Side-chain substitutions in a minibinder against Altered inheritance of mitochondria protein 1

A histidine sits in a loop just ahead of a β-strand in Altered inheritance of mitochondria protein 1, from Hypocreales. This loop and strand, with a nearby methionine and the face of a helix, form the site addressed by a 68-residue minibinder.

Target sequence: MLSAIYRPRTLLLTRRAPIPPPRRPYTAPPRPQPSPPETPSMSPAEESIAERLRRVLHPTELLVRDVSGGCGSMYAIDIASPAFRGASILKQQRMVNAALGDVMRGWHGLQLNTRVSE

Starting binder sequence: QLIIELIEVNGDMFTFLVRRKKGDPPEVYEFRPSKEDLYEKGLTSEIKEKYYREYRKKIIEMYKKQNQ

Predicted starting complex, target first:
Amino acid sequence: MLSAIYRPRTLLLTRRAPIPPPRRPYTAPPRPQPSPPETPSMSPAEESIAERLRRVLHPTELLVRDVSGGCGSMYAIDIASPAFRGASILKQQRMVNAALGDVMRGWHGLQLNTRVSE
Amino acid sequence: QLIIELIEVNGDMFTFLVRRKKGDPPEVYEFRPSKEDLYEKGLTSEIKEKYYREYRKKIIEMYKKQNQ
């Protein structure tokens, strides 16, 4: 082969030697992508809790997160609901606890933010 | 600094109200000890004080994560 002499376009190929197959686990992505949504999708456990709260309290805003690192023993809940109209903060907390019922029996902690909504 | 008030210990549940400053609407934090601690010693005043201090630290830690 004259390969030696010849190469030209071949190299083009983007060549640059293309950085090693992208693969790879160690490489950071080469281009900045638009950031993914900040909130990751909820786990099945978080979705199950959220569905129960939606069914009972009909919130206008709801966020449920496992804050125990995935163990399912500590949650943060932010909920706005018209069902809270006229209720004190402690009554709102009791309403949420009642809606969760036995689901929270195994939990070690709960961070709860409640608000009245329309 | 956070204003952290323990307002109730009912059975094995500790309930706290937490605010950033006086006059703000509070968030509610609820905690339960592990049952092993309760079986071994019950909820004596010494154990309540231990959990009060631990839960107060945990509230501060959770608040920092929320606001990073």

All structures and outcomes here are computed predictions, and none comes from an assay.

The binder's third strand pairs with the target strand, with backbone hydrogen bonds joining binder Val28, Glu30 and the loop residue Arg32 to target Leu112, Leu110 and His108, respectively. The binder's second helix lies against target Met74 and Gln111. Each design is made from, and compared with, the best one so far, called the baseline.

1. Glu30→Val, in the binder's third strand, is predicted to hurt binding severely. Glutamate hydrogen-bonds to Gln93 and Asn97 on the target helix and rests against target Leu110. Valine keeps the backbone pairing and still touches Gln93, but its nonpolar side chain cannot bond to these amides, which probably accounts for much of the loss.

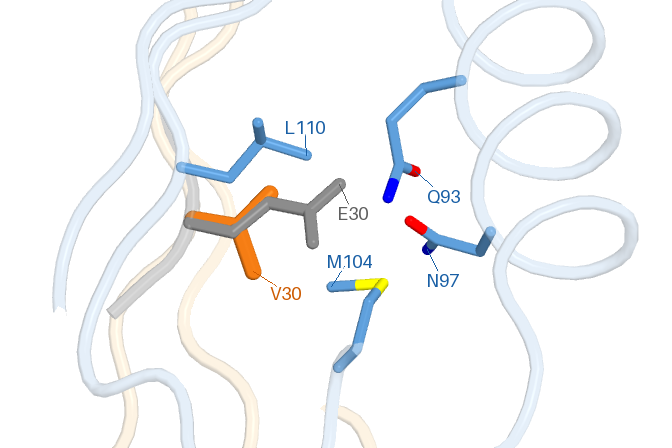
Glu30→Val, with the old side chain in gray, the new one in orange, and target Gln93, Asn97, Met104 and Leu110 in blue. These views use one predicted model apiece and draw its polar contacts as dashes; the text goes by what most predictions agree on, which may be fewer bonds.

2. Relative to the baseline, Phe31→Leu lowers predicted affinity. The aromatic ring at the end of the third strand lies against target Met74, whereas leucine only brushes target Met74, His108 and Gly109. Methionine associates well with aromatic rings, and the smaller leucine probably leaves this space underfilled.

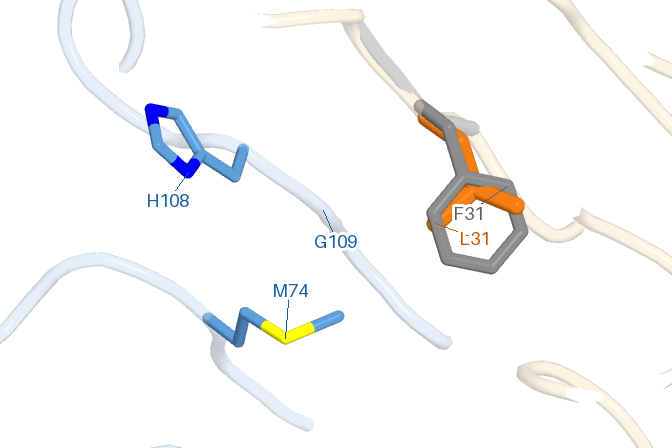
Phe31→Leu beside target Met74, His108 and Gly109.

3. As for Val28→Leu, the binder is expected to end up binding far worse. Valine, in the third strand, sits against target Gln93 while its backbone pairs with target Leu112. Leucine preserves these contacts and also reaches target Ile89, so the contacts do not explain the result. The β-branched valine may support the strand better.

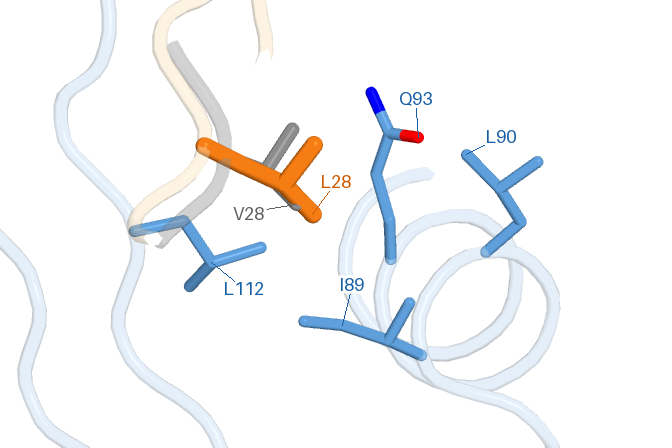
Val28→Leu beside target Ile89, Leu90, Gln93 and Leu112.

4. With Arg32→Ala, the modelled interaction is strongly disfavoured. Arginine bonds backbone to backbone with target His108. Alanine could in principle do the same, yet the variant cannot be placed reliably on the target. A suitable polar side chain may help to hold this binder loop in shape.

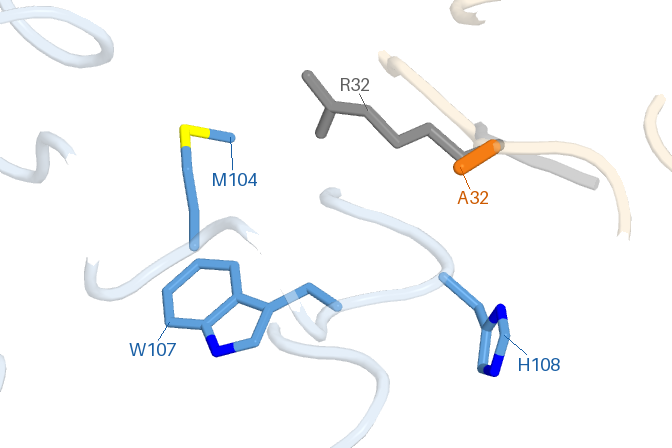
Arg32→Ala laid onto the baseline's pose, near target Met104, Trp107 and His108.

5. Val28→Pro seems from the prediction to hurt binding badly. Valine pairs with the backbone of target Leu112, whereas the proline design finds no dependable binding position. Proline lacks an amide hydrogen and restricts the backbone, so it probably disrupts the strand pairing.

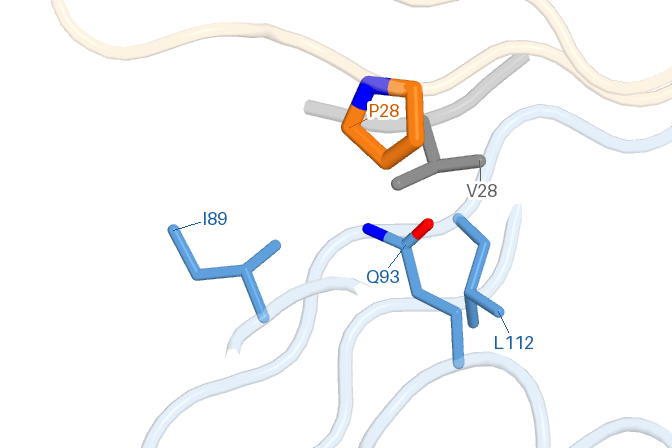
Val28→Pro with target Ile89, Gln93 and Leu112.

6. Against the baseline, Thr15→Arg sharply lowers computed affinity. Threonine, in the binder's second strand, only grazes target Gln93, and with arginine the arrangement of the complex becomes uncertain. A long, charged side chain may be hard to accommodate beside the target helix.

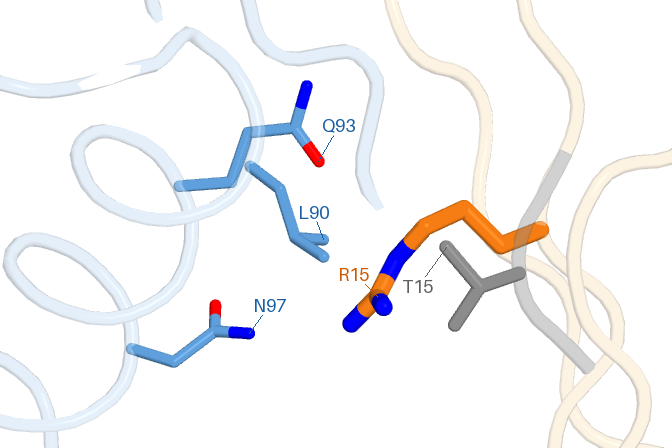
Thr15→Arg near target Leu90, Gln93 and Asn97.

7. As for Glu27→Ser, the binder is predicted to bind better. Glutamate, at the start of the third strand, both leans on and hydrogen-bonds to target Asn113. Serine retains only the hydrogen bond. The contacts offer no clear reason for the gain, although a short side chain may sacrifice less flexibility in making that bond. This design becomes the baseline.

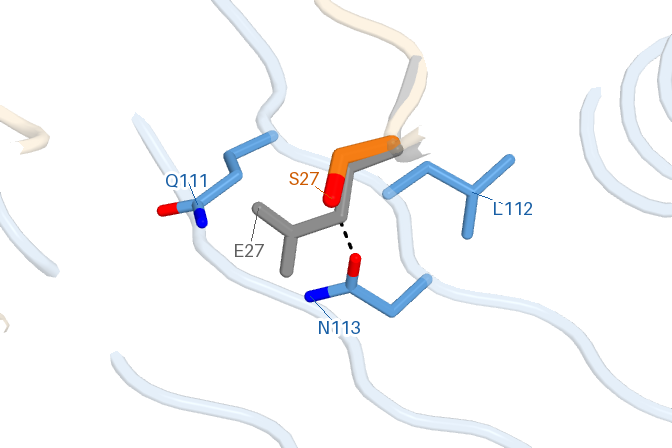
Glu27→Ser with target Gln111, Leu112 and Asn113.

8. In the Phe31→Ser design, the predicted interaction is heavily disfavoured. A small hydroxyl side chain replaces the ring that covers target Met74, and no trustworthy complex emerges. Together with the leucine result, this suggests that the position needs a broad hydrophobic surface.

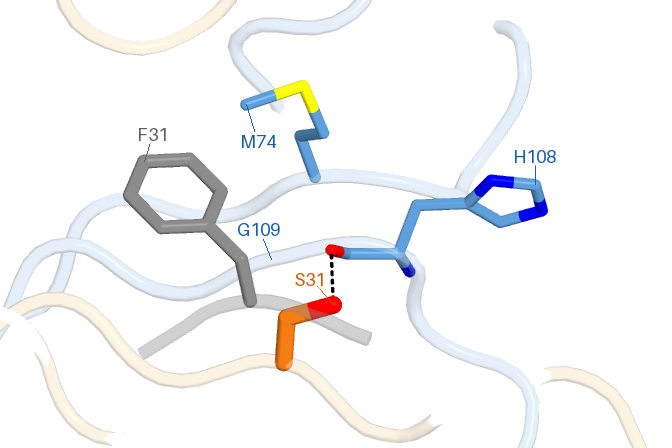
Phe31→Ser near target Met74, His108 and Gly109.

9. Glu30→Phe is expected to hurt binding greatly. The ring still lies against target Gln93 and Leu110, and binder Arg32 gains contacts with target Trp107 and His108. As with valine, however, the hydrogen bonds to target Gln93 and Asn97 disappear. Bulk apparently cannot replace the carboxylate.

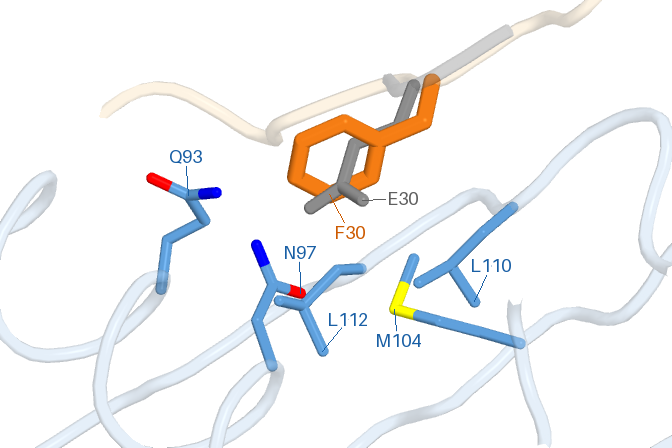
Glu30→Phe among target Gln93, Asn97, Met104, Leu110 and Leu112.

10. Pro26→Thr keeps predicted affinity near the baseline. Proline, in the loop before the third strand, rests on target Ile89, while threonine only skims target Ile89 and Asn113. This peripheral contact seems to contribute little. The baseline keeps proline.

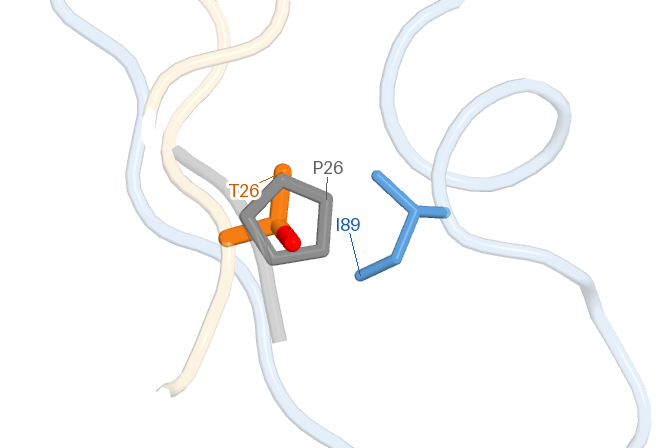
Pro26→Thr beside target Ile89, with the old binder laid onto the new pose.

11. As for Arg32→Asn, the modelled binder binds about as well as before. Asparagine keeps the backbone pairing with target His108, although a further backbone hydrogen bond to that residue, present in the baseline, is lost. A positive charge thus appears unnecessary here. The substitution is not carried forward.

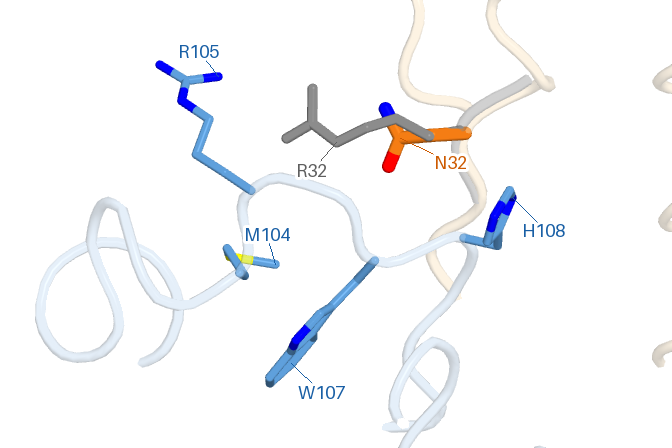
Arg32→Asn near target Met104, Arg105, Trp107 and His108.

12. With Tyr29→Ala, the computed interaction is strongly disfavoured. Tyrosine, midway along the third strand, lies against target Gln111 and hydrogen-bonds to it. Alanine does neither and scarcely reaches target Leu110. Binder Arg32 also loses a bond to target His108, and binder Lys58 leaves target Met74, so the ring may steady the wider interface.

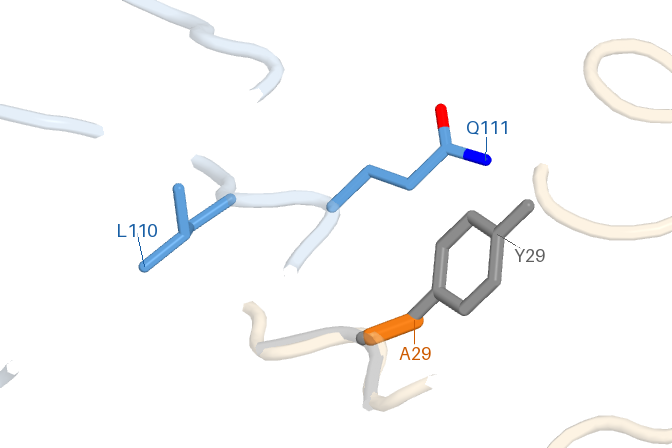
Tyr29→Ala with target Leu110 and Gln111.

13. Met62→His, in the binder's second helix, is predicted to hurt binding severely. Methionine nestles against target Met74. Histidine instead hydrogen-bonds to target Gln111, and binder Lys58 loses its own contact with Met74. The new polar bond seems a poor exchange for hydrophobic cover.

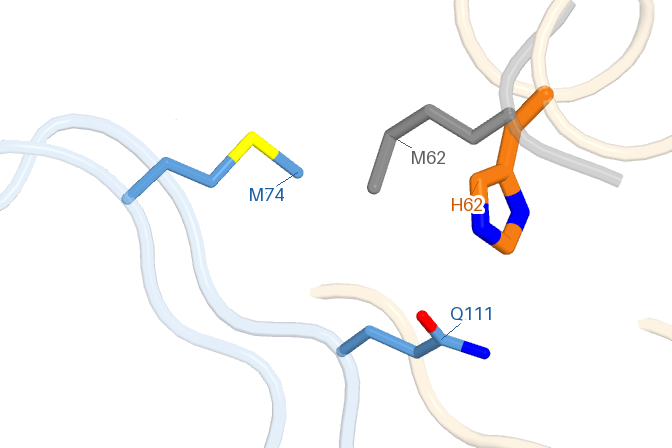
Met62→His beside target Met74 and Gln111.

14. Relative to the baseline, Thr15→Glu lowers predicted affinity. Threonine's faint contact with target Gln93 gives way to a salt bridge with target Arg94. Meanwhile, binder Arg32 gains bonds to the backbone of target Met104 and Trp107 and loses one to target His108. These contacts do not explain the decline, though a long side chain may again fit poorly.

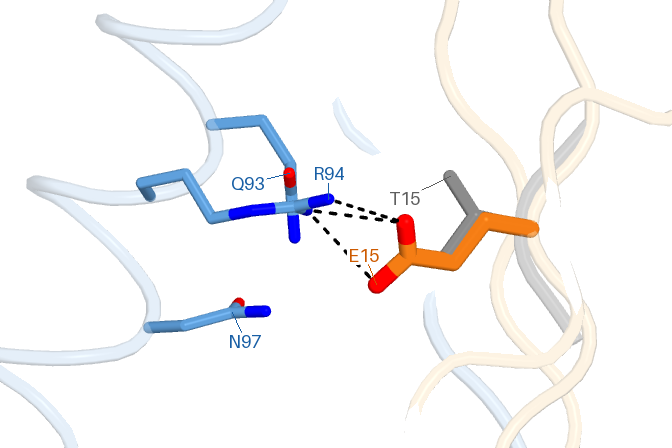
Thr15→Glu near target Gln93, Arg94 and Asn97, with the old binder laid onto the new pose.

15. As for Lys58→Glu, the binder is expected to end up binding better. Lysine, in the second helix, touches target Met74, whereas glutamate lies against target His108 and hydrogen-bonds to it. Binder Phe31 now also meets His108, and binder Met62 meets target Gln111. Carboxylate is a good partner for imidazole, and these gains plausibly outweigh the loss of binder Arg32's additional bond to His108. This design, which retains Ser27, becomes the baseline.

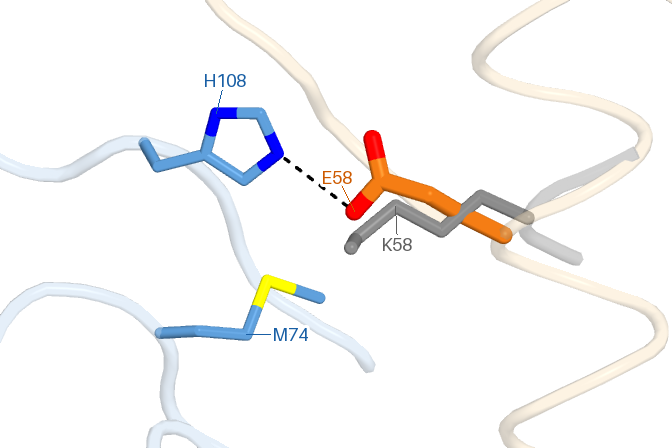
Lys58→Glu with target Met74 and His108.

16. In the Tyr29→Arg design, the modelled interaction is heavily disfavoured. Arginine still touches target Gln111 but lacks tyrosine's hydrogen bond, and binder Phe31 and Glu58 lose their hold on target His108. As with alanine, removing the ring appears to unsettle other contacts.

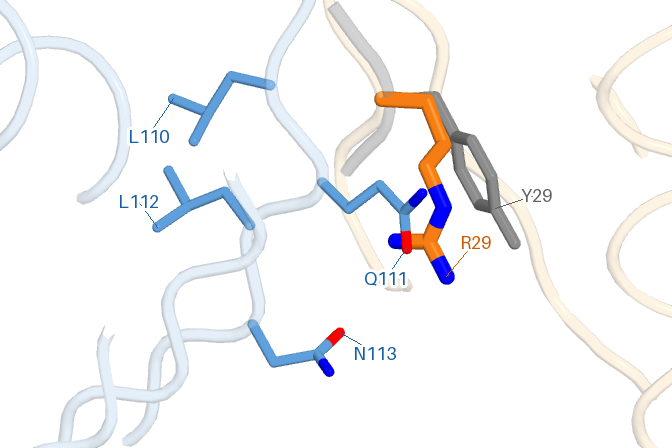
Tyr29→Arg along target Leu110 to Asn113, with the old binder laid onto the new pose.

17. Tyr55→Phe seems not to matter for predicted binding. In the second helix, tyrosine's glancing contact with target His108 becomes a closer one for phenylalanine, without evident benefit. The hydroxyl looks dispensable, but the baseline keeps tyrosine.

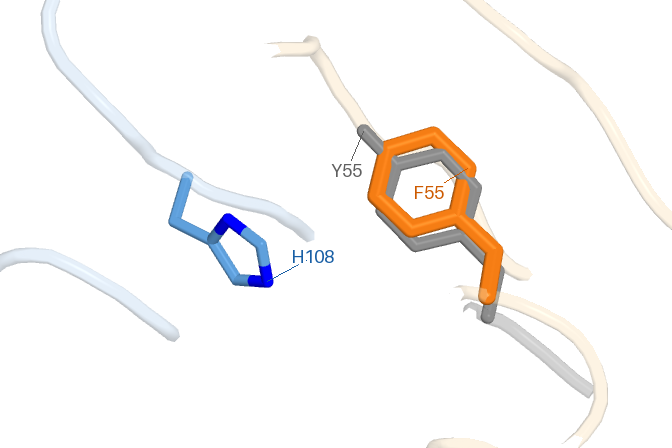
Tyr55→Phe beside target His108.

18. Against the baseline, Arg32→Glu greatly lowers computed affinity. The backbone bond to target His108 survives, so the contacts leave the result unexplained. Since neutral asparagine is tolerated, a negative charge may be unwelcome near the backbone carbonyls of the target loop.

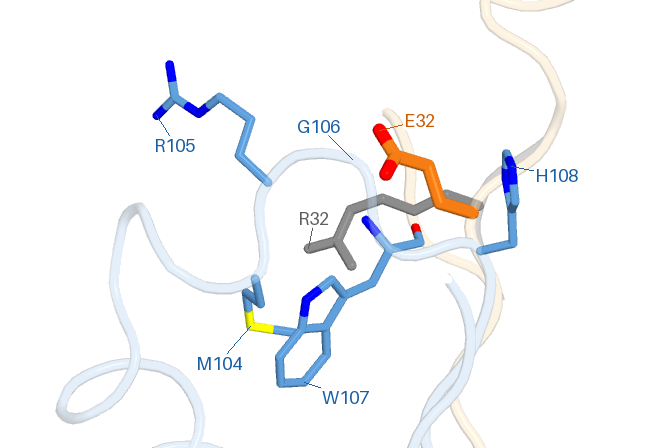
Arg32→Glu with target Met104 to His108.

19. As for Asp24→Ser, the binder is predicted to bind about as well as before. Neither side chain at this loop position makes lasting contact with the target, which probably explains the indifference. The baseline is unchanged.

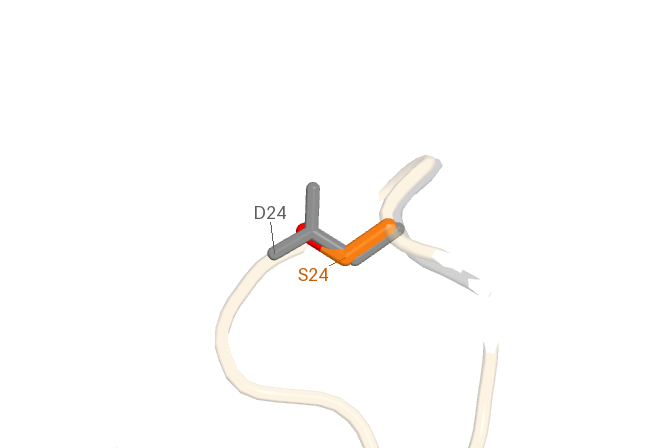
Asp24→Ser, with no target residue close enough to be drawn.

The best design overall is Glu27→Ser + Lys58→Glu. It has a confidently modelled interface and is predicted to bind far better than the starting binder.

Final binder sequence: QLIIELIEVNGDMFTFLVRRKKGDPPSVYEFRPSKEDLYEKGLTSEIKEKYYREYRKEIIEMYKKQNQ

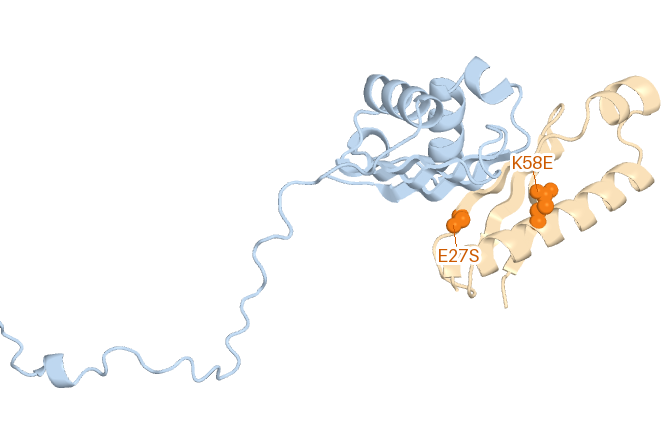
The whole final complex, with the target in pale blue, the binder in pale orange, and binder Ser27 and Glu58 as orange spheres.

The predictions favour a binder that pairs its backbone with target His108, Leu110 and Leu112 and presents closely matched side chains. On the binder strand, these are a small polar Ser27 for target Asn113, a compact Val28 against target Gln93, Tyr29 with its ring and hydroxyl for target Gln111, Glu30 bonding to target Gln93 and Asn97, and an aromatic Phe31 against target Met74 and His108. On the binder helix, they favour hydrophobic Met62 over target Met74 and acidic Glu58 beside target His108.

Binder positions 24, 26 and 55 tolerate the substitutions tried, and position 32 accepts arginine or asparagine. The predictions disfavour leucine or proline at binder position 28, loss of the ring at 29 or 31, nonpolar residues at 30, alanine or glutamate at 32, histidine at 62, and long charged side chains at 15.